Q: The target is the SWIM-type domain-containing protein from Achromobacter, and the binder is a 70-residue minibinder.
Target sequence: MANTVQITATPKPFVVFLRGLDARVARTKATGMFDDESRYMELGYSQMLAHVQGREDFSRGRDAENVPPLLADVAELASAWVDGWNAAEESIAMAECSCCYDGFGNPCPHHG
Starting binder sequence, the first parent: QKSKKERLRRFIKFFEHIFKRLLEPAKEVNPFNPGGGGPDPIREDLYQKLKYFLPYFKRQFRKLLRFLSQ

Co-folded model of the target and the binder:
């Protein structure tokens, strides 16, 4: 699933990029699944997509308060997005400090 | 011990599902660029997802390792 929608109603077609569209579509697909385990895994996939969107949005300079409207309506997707945004911020801080090599440990003392 | 084996099995099964779903759009033919030349929004979107998938996987794997070490 792509985060793009193509508009063809004009003489010159163009593509609209909608943050979080793929995660929202995956969640809708999950709600239609009869098998509990399959539904749980597809819900997890939708949350992974929201997390990835959060990481991407951080790298593009978007604020942590700028949750995509398509994700903001669904608490678990909004939470996943914020988690991804925060994780990306943490990763950059650790990469800029050589003493933060352990991805499992506490923050470096120099980054209090 | 059976709880740890079941958690590992679910972790593997979950990521198998994720990879299957991530690669589904790559099978689609772009009607505006069917020959595959030039920019392809579907492939660009997949590239971005794969770029950030690795750090997501590492984070989930770390959580698994912490659970297994209990």
């Amino acid at each position: 699933m792509a985060n793009t929608v193509q508009i063809t109603a004009t003489p010159k077609p163009f593509v609209v990029f909608l943050r979080g569209l793929d995660a929202r579509v995956a969640r809708t697909k999950a709600t239609g699944m009869f098998d509990d385990e399959s539904r749980y895994m597809e819900l997890g996939y939708s949350q992974m997509l929201a997390h990835v969107q959060g990481r991407e949005d951080f790298s593009r300079g978007r604020d942590a308060e700028n949750v995509p409207p398509l994700l903001a309506d669904v608490a678990e997707l909004a939470s996943a997005w914020v988690d991804g945004w925060n994780a990306a911020e943490e990763s950059i801080a650790m990469a800029e400090c050589s003493c933060c090599y352990d991805g499992f440990g506490n923050p470096c003392p120099h980054h209090g | 011990q059976k709880s740890k084996k079941e958690r590992l099995r679910r972790f593997i099964k979950f990521f198998e599902h994720i990879f299957k779903r991530l690669l589904e759009p790559a099978k689609e033919v772009n009607p505006f660029n069917p020959g595959g030349g030039g920019p392809d929004p579907i492939r660009e979107d997949l590239y971005q997802k794969l770029k950030y998938f690795l750090p997501y996987f590492k984070r989930q794997f770390r959580k698994l390792l912490r659970f297994l070490s209990q």
What should be kept in mind about the outcomes?

A: Structures and binding effects alike are computed, not measured: each verdict is a call based on how a structure prediction model judged the interface.

Q: The first variant carries R21Q and E24D, both in the binder's helix 1. In the parent, R21 forms a salt bridge with the target's E42, packs against E42 and Y45, and H-bonds to Y45 through its backbone, though the target's like-charged K29 is close. E24 only grazes K29. Is R21Q with E24D a gain-of-affinity change?

A: No, it is predicted to reduce affinity, by a large margin, so the parent stays. The variant has no reliably placed pose, so its new contacts can't be read. A likely factor is that glutamine has no charge with which to pair with E42, but the two substitutions aren't separated.

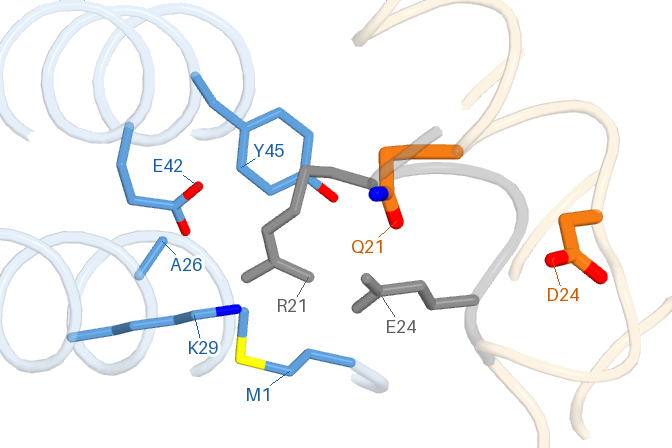
Binder R21Q and E24D laid onto the parent's pose, near target residues M1, A26, K29, E42 and Y45, with the old side chains gray, the new ones orange and the target's residues blue. In every panel, a dashed line is a polar contact in that particular model; a bond that most other predictions lack is treated as absent in the text.

Q: Next, K49F and R59F, both in helix 2. K49 forms a salt bridge with the target's D22, packs on D22 and L49, and H-bonds to the backbone of M1. R59 forms a salt bridge with D83, with the target's R55 nearby. Is predicted binding worse or better with the pair?

A: Worse, and by a lot; the parent is unchanged. F59 packs on the target's H51, D83 and A87, while F49 has no lasting contact. The binder also shifts, and Y52 loses its packing on R55. Phenylalanine can't form a salt bridge, so two charge pairings vanish together, which probably hurts. Which loss matters more is not resolved.

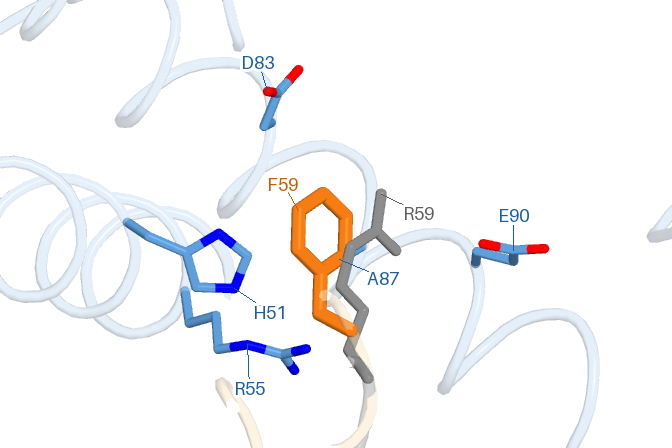
Binder R59F beside target residues H51, R55, D83, A87 and E90.

Q: Now P25I, in helix 1. P25 does little more than graze the target's M1. Claim: the P25I variant and the parent are predicted to bind about equally. True or false?

A: False; the variant is predicted to bind better, and it becomes the parent. The contacts don't explain this. I25 only brushes the target's Y45. K13 gains packing on M41 and P41 on F17, but R21 loses packing on E42, and L22 loses Y45 and M48. The benefit may lie within the binder, since proline fits poorly inside a helix and isoleucine doesn't have that problem.

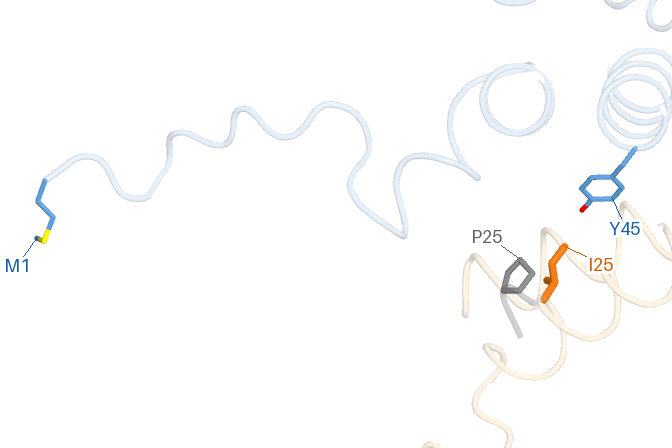
Binder P25I near target residues M1 and Y45.

Q: With I25 in the parent, the next variant combines H17Y and I25G, both in helix 1. H17 packs on the target's M41 and H-bonds to E42; I25 has only its light touch on Y45. Is the combination predicted to be favourable or unfavourable for binding?

A: Unfavourable, a plain loss, so I25 and H17 stay. Y17 keeps both the M41 packing and the E42 H-bond, and adds packing on E42. G25 touches nothing. The pose shifts: K13 gains a salt bridge with E37 as R9 loses its own, and Y52 no longer packs on E56. Glycine's flexibility may loosen the helix, but with both positions changed that remains a guess.

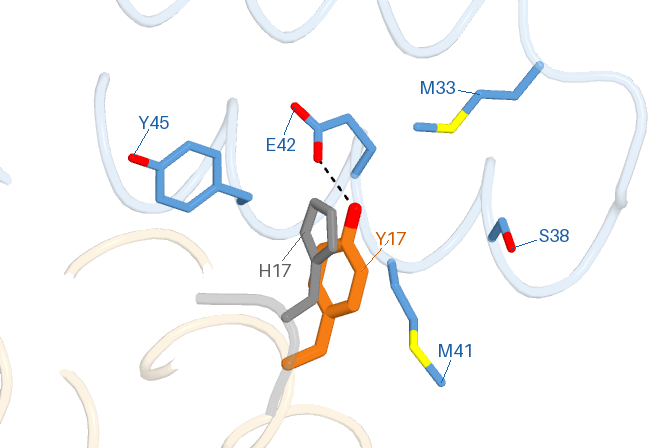
Binder H17Y near target residues M33, S38, M41, E42 and Y45.

Q: Y52D is a single substitution in helix 2. Y52 packs on the target's V52, R55 and E56. True or false: Y52D would cost the binder some of its predicted binding?

A: True, and the predicted loss is large. The parent keeps Y52. The variant isn't placed with any confidence, so there are no replacement contacts to describe. Aspartate is much smaller than tyrosine, has no aromatic ring, and would bring a negative charge towards the target's acidic E56. That is a reasonable explanation for the drop.

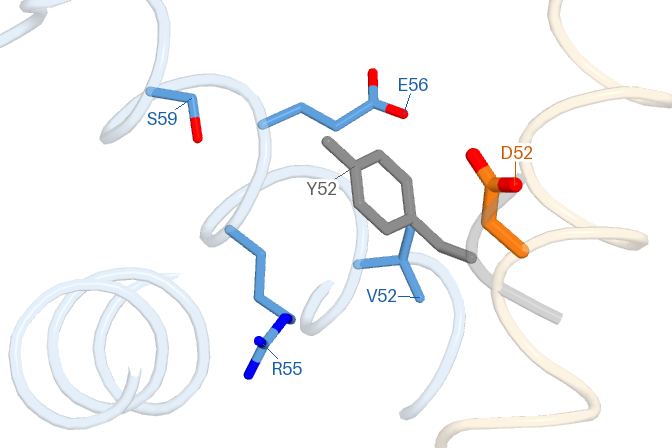
Binder Y52D near target residues V52, R55, E56 and S59.

Q: R10A and I18K come together, both in helix 1. R10 packs on the target's Y40, and I18 packs on M48. Is this pair a gain-of-affinity change?

A: No, it is predicted to reduce affinity heavily, and the parent is kept. Again the model gives no pose to rely on. Lysine would put a charge where isoleucine offers a greasy surface to M48, so I18K is a plausible culprit. R10A also removes a large side chain, though, and this variant can't divide the blame.

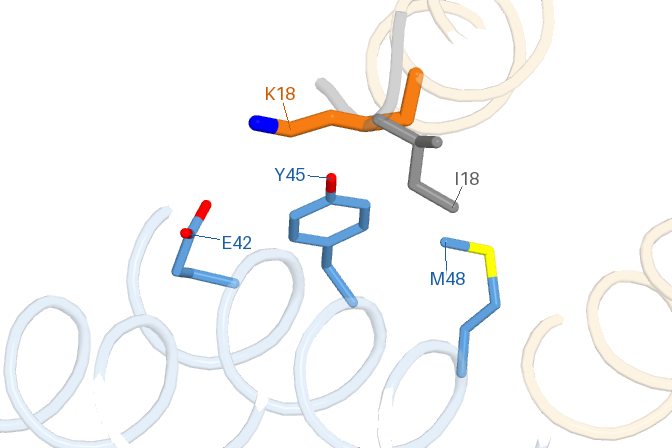
Binder I18K near target residues E42, Y45 and M48.

Q: Y56F, in helix 2, removes only a hydroxyl. Y56 packs on the target's M48 and H51. Is predicted binding worse or better with it?

A: Neither; it comes out about the same, and the parent keeps Y56. F56 packs on the same two residues, M48 and H51, while the neighbouring Y52 gains H-bonds to the target's E56 and S59. The aromatic ring is retained, so the contact seems to depend on the ring more than on the hydroxyl.

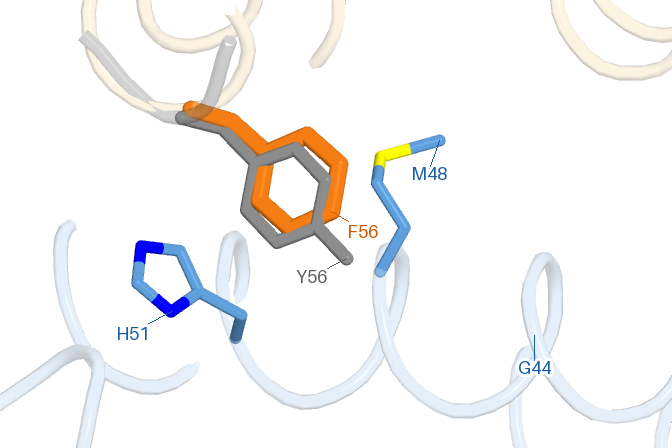
Binder Y56F near target residues G44, M48 and H51.

Q: R10K tests position 10 alone. In the parent, R10 packs on the target's Y40. Claim: the R10K variant and the parent are predicted to bind the target about equally. True or false?

A: True, about equally, and the parent carries on with R10. K10 leaves Y40 and has only a slight contact with M41. Elsewhere, the binder's E28 gains packing on the target's K12. The positive charge is kept, and the packing on Y40 appears to be something the interface can do without.

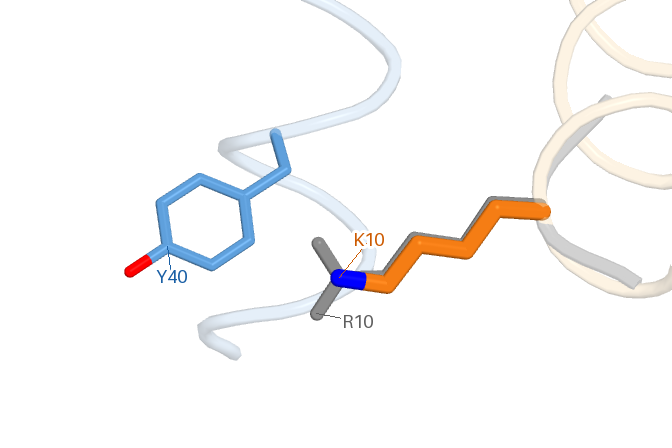
Binder R10K near target residue Y40.

Q: R21E and R59E reverse the charge at two positions, one in each helix. R21 has its salt bridge with the target's E42 and packs on Y45, with K29 close by. R59 forms a salt bridge with D83 and packs on D83 and A87. Is the pair predicted to be favourable or unfavourable?

A: Unfavourable, strongly so; both arginines stay in the parent. No trustworthy pose emerges. Glutamates here would face the target's acidic E42 and D83, turning attraction into repulsion, which is the likely reason. K29 might have welcomed a negative charge at position 21, but any such gain doesn't rescue the variant.

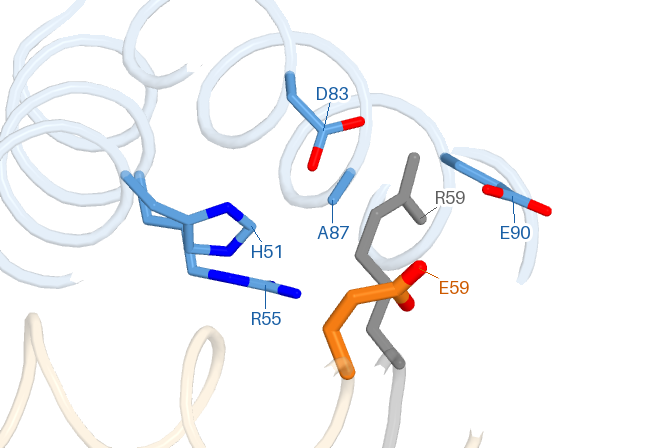
Binder R59E laid onto the parent's pose, near target residues H51, R55, D83, A87 and E90.

Q: The next variant has G38A, in the loop between the helices, and Q48R, in helix 2. G38 has no lasting contact with the target, and Q48 packs on E56. True or false: the pair would cost the binder some of its predicted binding?

A: False; it is predicted to gain binding, a plain improvement, and both substitutions enter the parent. A38 still touches nothing. R48 packs on the target's V52 as well as E56, and Y52 gains an H-bond to E56, while P41 loses F17. Putting a positive charge beside acidic E56 probably helps, but G38A might contribute too, and the pair doesn't show each one's share.

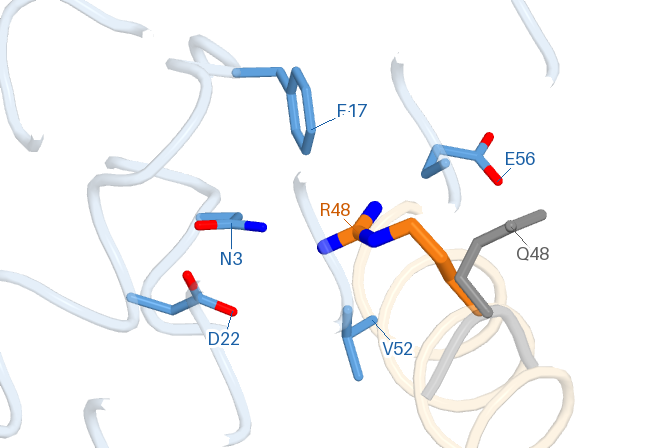
Binder Q48R near target residues N3, F17, D22, V52 and E56.

Q: Y52D returns, now in the parent with A38 and R48. Here Y52 packs on the target's V52, R55 and E56 and also H-bonds to E56. Is Y52D a gain-of-affinity substitution in this setting?

A: No, it is predicted to reduce affinity, again by a large amount, and Y52 remains. The binder settles in a different pose, where D52 has no steady contact with the target. The same explanation fits: a small, negatively charged side chain can't replace a large aromatic one next to E56. The improved surroundings don't compensate.

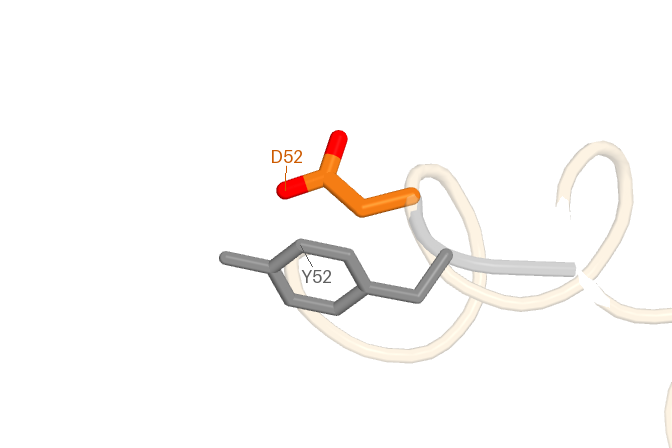
Binder Y52D, with the old binder laid onto the new pose and no target residue close enough to be drawn.

Q: Y52D is now paired with its neighbour F53M. Y52 has the contacts just described, and F53 has no steady contact with the target. Is predicted binding worse or better with the two together?

A: Worse, and far worse; the parent is unchanged. The pose is too uncertain for its contacts to be read. Y52D alone already gives a loss of this size, so it is enough to account for the result. What F53M would do by itself can't be told, only that it doesn't rescue the aspartate.

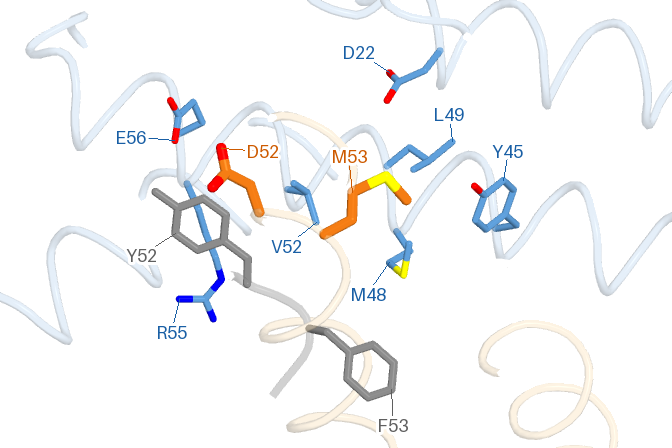
Binder Y52D and F53M laid onto the parent's pose, near target residues D22, Y45, M48, L49, V52, R55 and E56.

Q: R48M and R59E are both in helix 2. R48 packs on the target's V52 and E56, and R59 forms its salt bridge with D83. Claim: this variant and the parent are predicted to bind about equally. True or false?

A: False; the variant is predicted to bind much worse, so both arginines stay. Its placement is unreliable. Methionine gives up a positive charge near E56, and glutamate puts a negative one near D83, so both changes work against an acidic stretch of the target. How much each contributes is open.

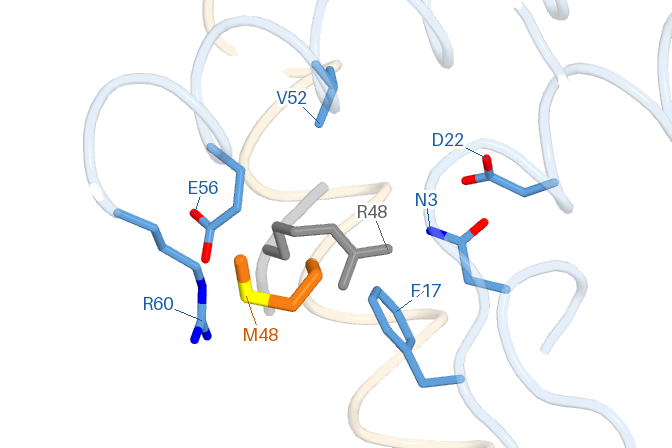
Binder R48M laid onto the parent's pose, near target residues N3, F17, D22, V52, E56 and R60.

Q: R9L and R10M remove two neighbouring positive charges from helix 1. R9 forms a salt bridge with the target's E37, while R10 now only skims M41. Is the pair predicted to be favourable or unfavourable for binding?

A: Neither; it looks neutral, and the parent keeps its arginines. L9 makes no steady contact, but M10 packs on the target's Y40 and M41, and K13 picks up a salt bridge with E37. Another positive side chain taking over E37 probably helps to offset the loss of R9.

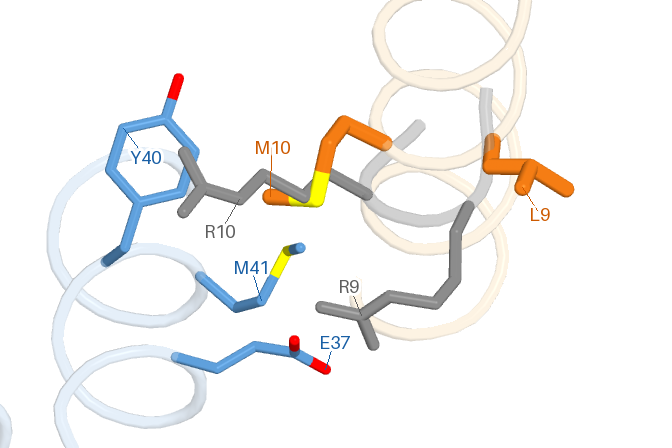
Binder R9L and R10M near target residues E37, Y40 and M41.

Q: K49H changes one residue in helix 2. K49 forms a salt bridge with the target's D22 and packs on L49. True or false: K49H would cost the binder some of its predicted binding?

A: False; binding is predicted to be retained at about the same level, and K49 stays in the parent. H49 turns to the target's Y45, with packing and an H-bond. R48 gains a salt bridge with E56 and an H-bond to Q53, while Y52 loses its H-bond to E56. The new polar and aromatic contacts may make up for the lost D22 pairing.

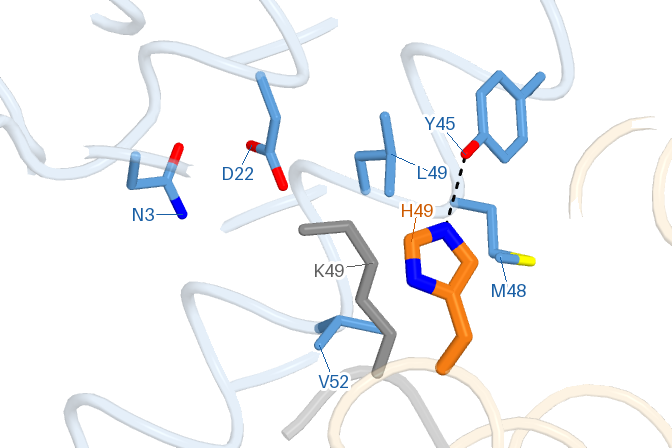
Binder K49H near target residues N3, D22, Y45, M48, L49 and V52.

Q: I18L, in helix 1, is combined with Y56E, in helix 2. Both old residues pack on the target's M48, and Y56 also packs on H51. Is this a gain-of-affinity pair?

A: No, it is predicted to reduce affinity greatly, and the parent is retained. The model doesn't settle on a dependable pose. Y56E swaps an aromatic ring for a charge beside M48, which looks the more disruptive change. I18L is milder, as leucine is also greasy and similar in size, but it isn't tested alone, so its part is unknown.

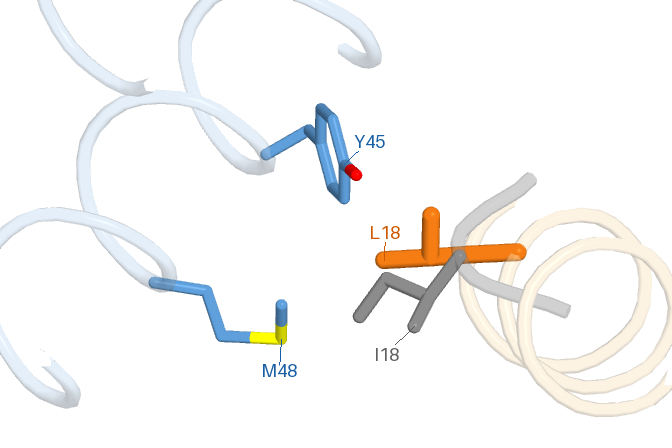
Binder I18L laid onto the parent's pose, near target residues Y45 and M48.

Q: K49S and Y52L come together in helix 2. K49 has its salt bridge with the target's D22 and packing on L49. Y52 packs on V52, R55 and E56 and H-bonds to E56. Is predicted binding worse or better?

A: Worse, by a large margin, so K49 and Y52 stay. No pose is firm enough to interpret. Leucine is greasy but has neither the ring nor the hydroxyl of tyrosine, so losing Y52 is a likely cause. Serine is also small and uncharged, and its share can't be separated out.

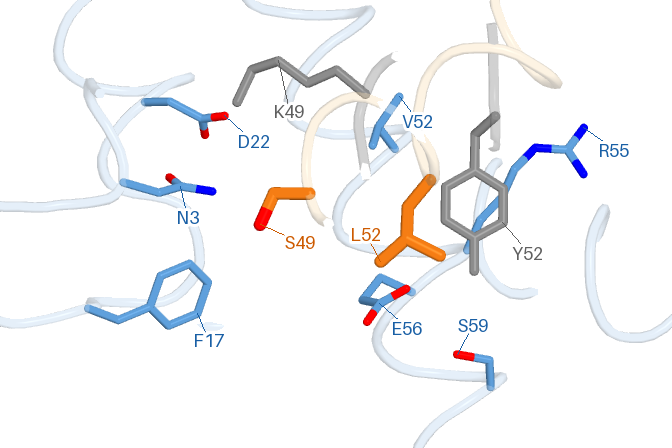
Binder K49S and Y52L laid onto the parent's pose, near target residues N3, F17, D22, V52, R55, E56 and S59.

Q: I18S changes helix 1 at one position only. I18 packs on the target's M48. Claim: the I18S variant and the parent are predicted to bind about equally. True or false?

A: False; the variant is predicted to bind far worse, and I18 stays. The pose can't be trusted, so no new contacts are available. Because nothing else changes, the loss belongs to this substitution. Serine is small and polar, and probably can't supply the greasy surface that isoleucine presents to M48.

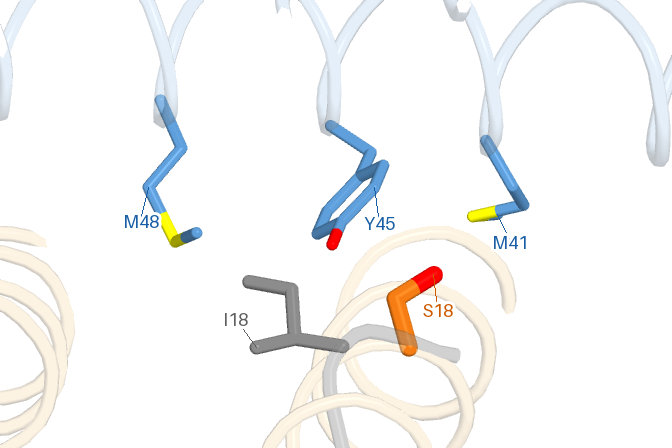
Binder I18S laid onto the parent's pose, near target residues M41, Y45 and M48.

Q: Which design is the overall best, and how does it differ from the start?

A: It is the variant with P25I, G38A and Q48R, predicted to bind far better than the starting design.
Final binder sequence: QKSKKERLRRFIKFFEHIFKRLLEIAKEVNPFNPGGGAPDPIREDLYRKLKYFLPYFKRQFRKLLRFLSQ

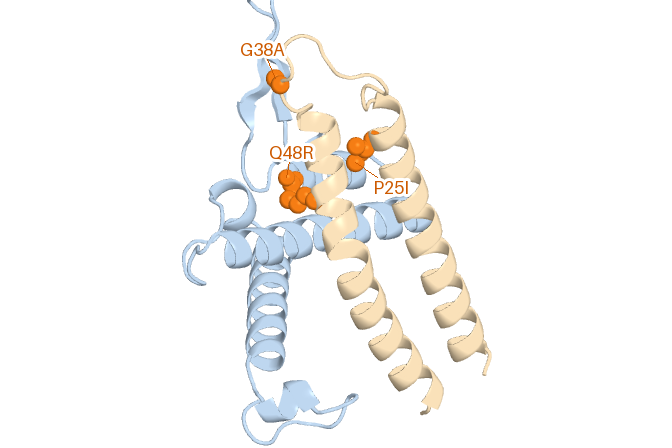
The whole final complex, with the target pale blue, the binder pale orange and the side chains that differ from the start shown as orange spheres.

Q: What does this target want from a binder?

A: The predictions favor two helices that combine greasy or aromatic contacts with well-placed positive charge. At position 18, facing the target's M48, they favor isoleucine: serine alone is very costly, and lysine fails in a pair. Position 52 wants tyrosine against V52, R55 and E56. Aspartate fails there in two different parents, and leucine fails alongside K49S. Position 56 needs an aromatic ring, with phenylalanine as good as tyrosine; glutamate does badly, though only in a pair.

Positive charge suits the places facing target acids: R21 by E42, R59 by D83 and, probably, R48 by E56. Every variant that removes the charge at 21 or 59 is predicted to be far worse, but always with a second substitution, so the evidence is strong without being clean. Positions 9 and 10 are more forgiving, as is 49, at least for histidine. Away from the main contacts, isoleucine is favored over proline at 25, and alanine at 38 is acceptable alongside R48. What to avoid is acidic side chains facing E42, E56 or D83, and polar or charged ones against M48.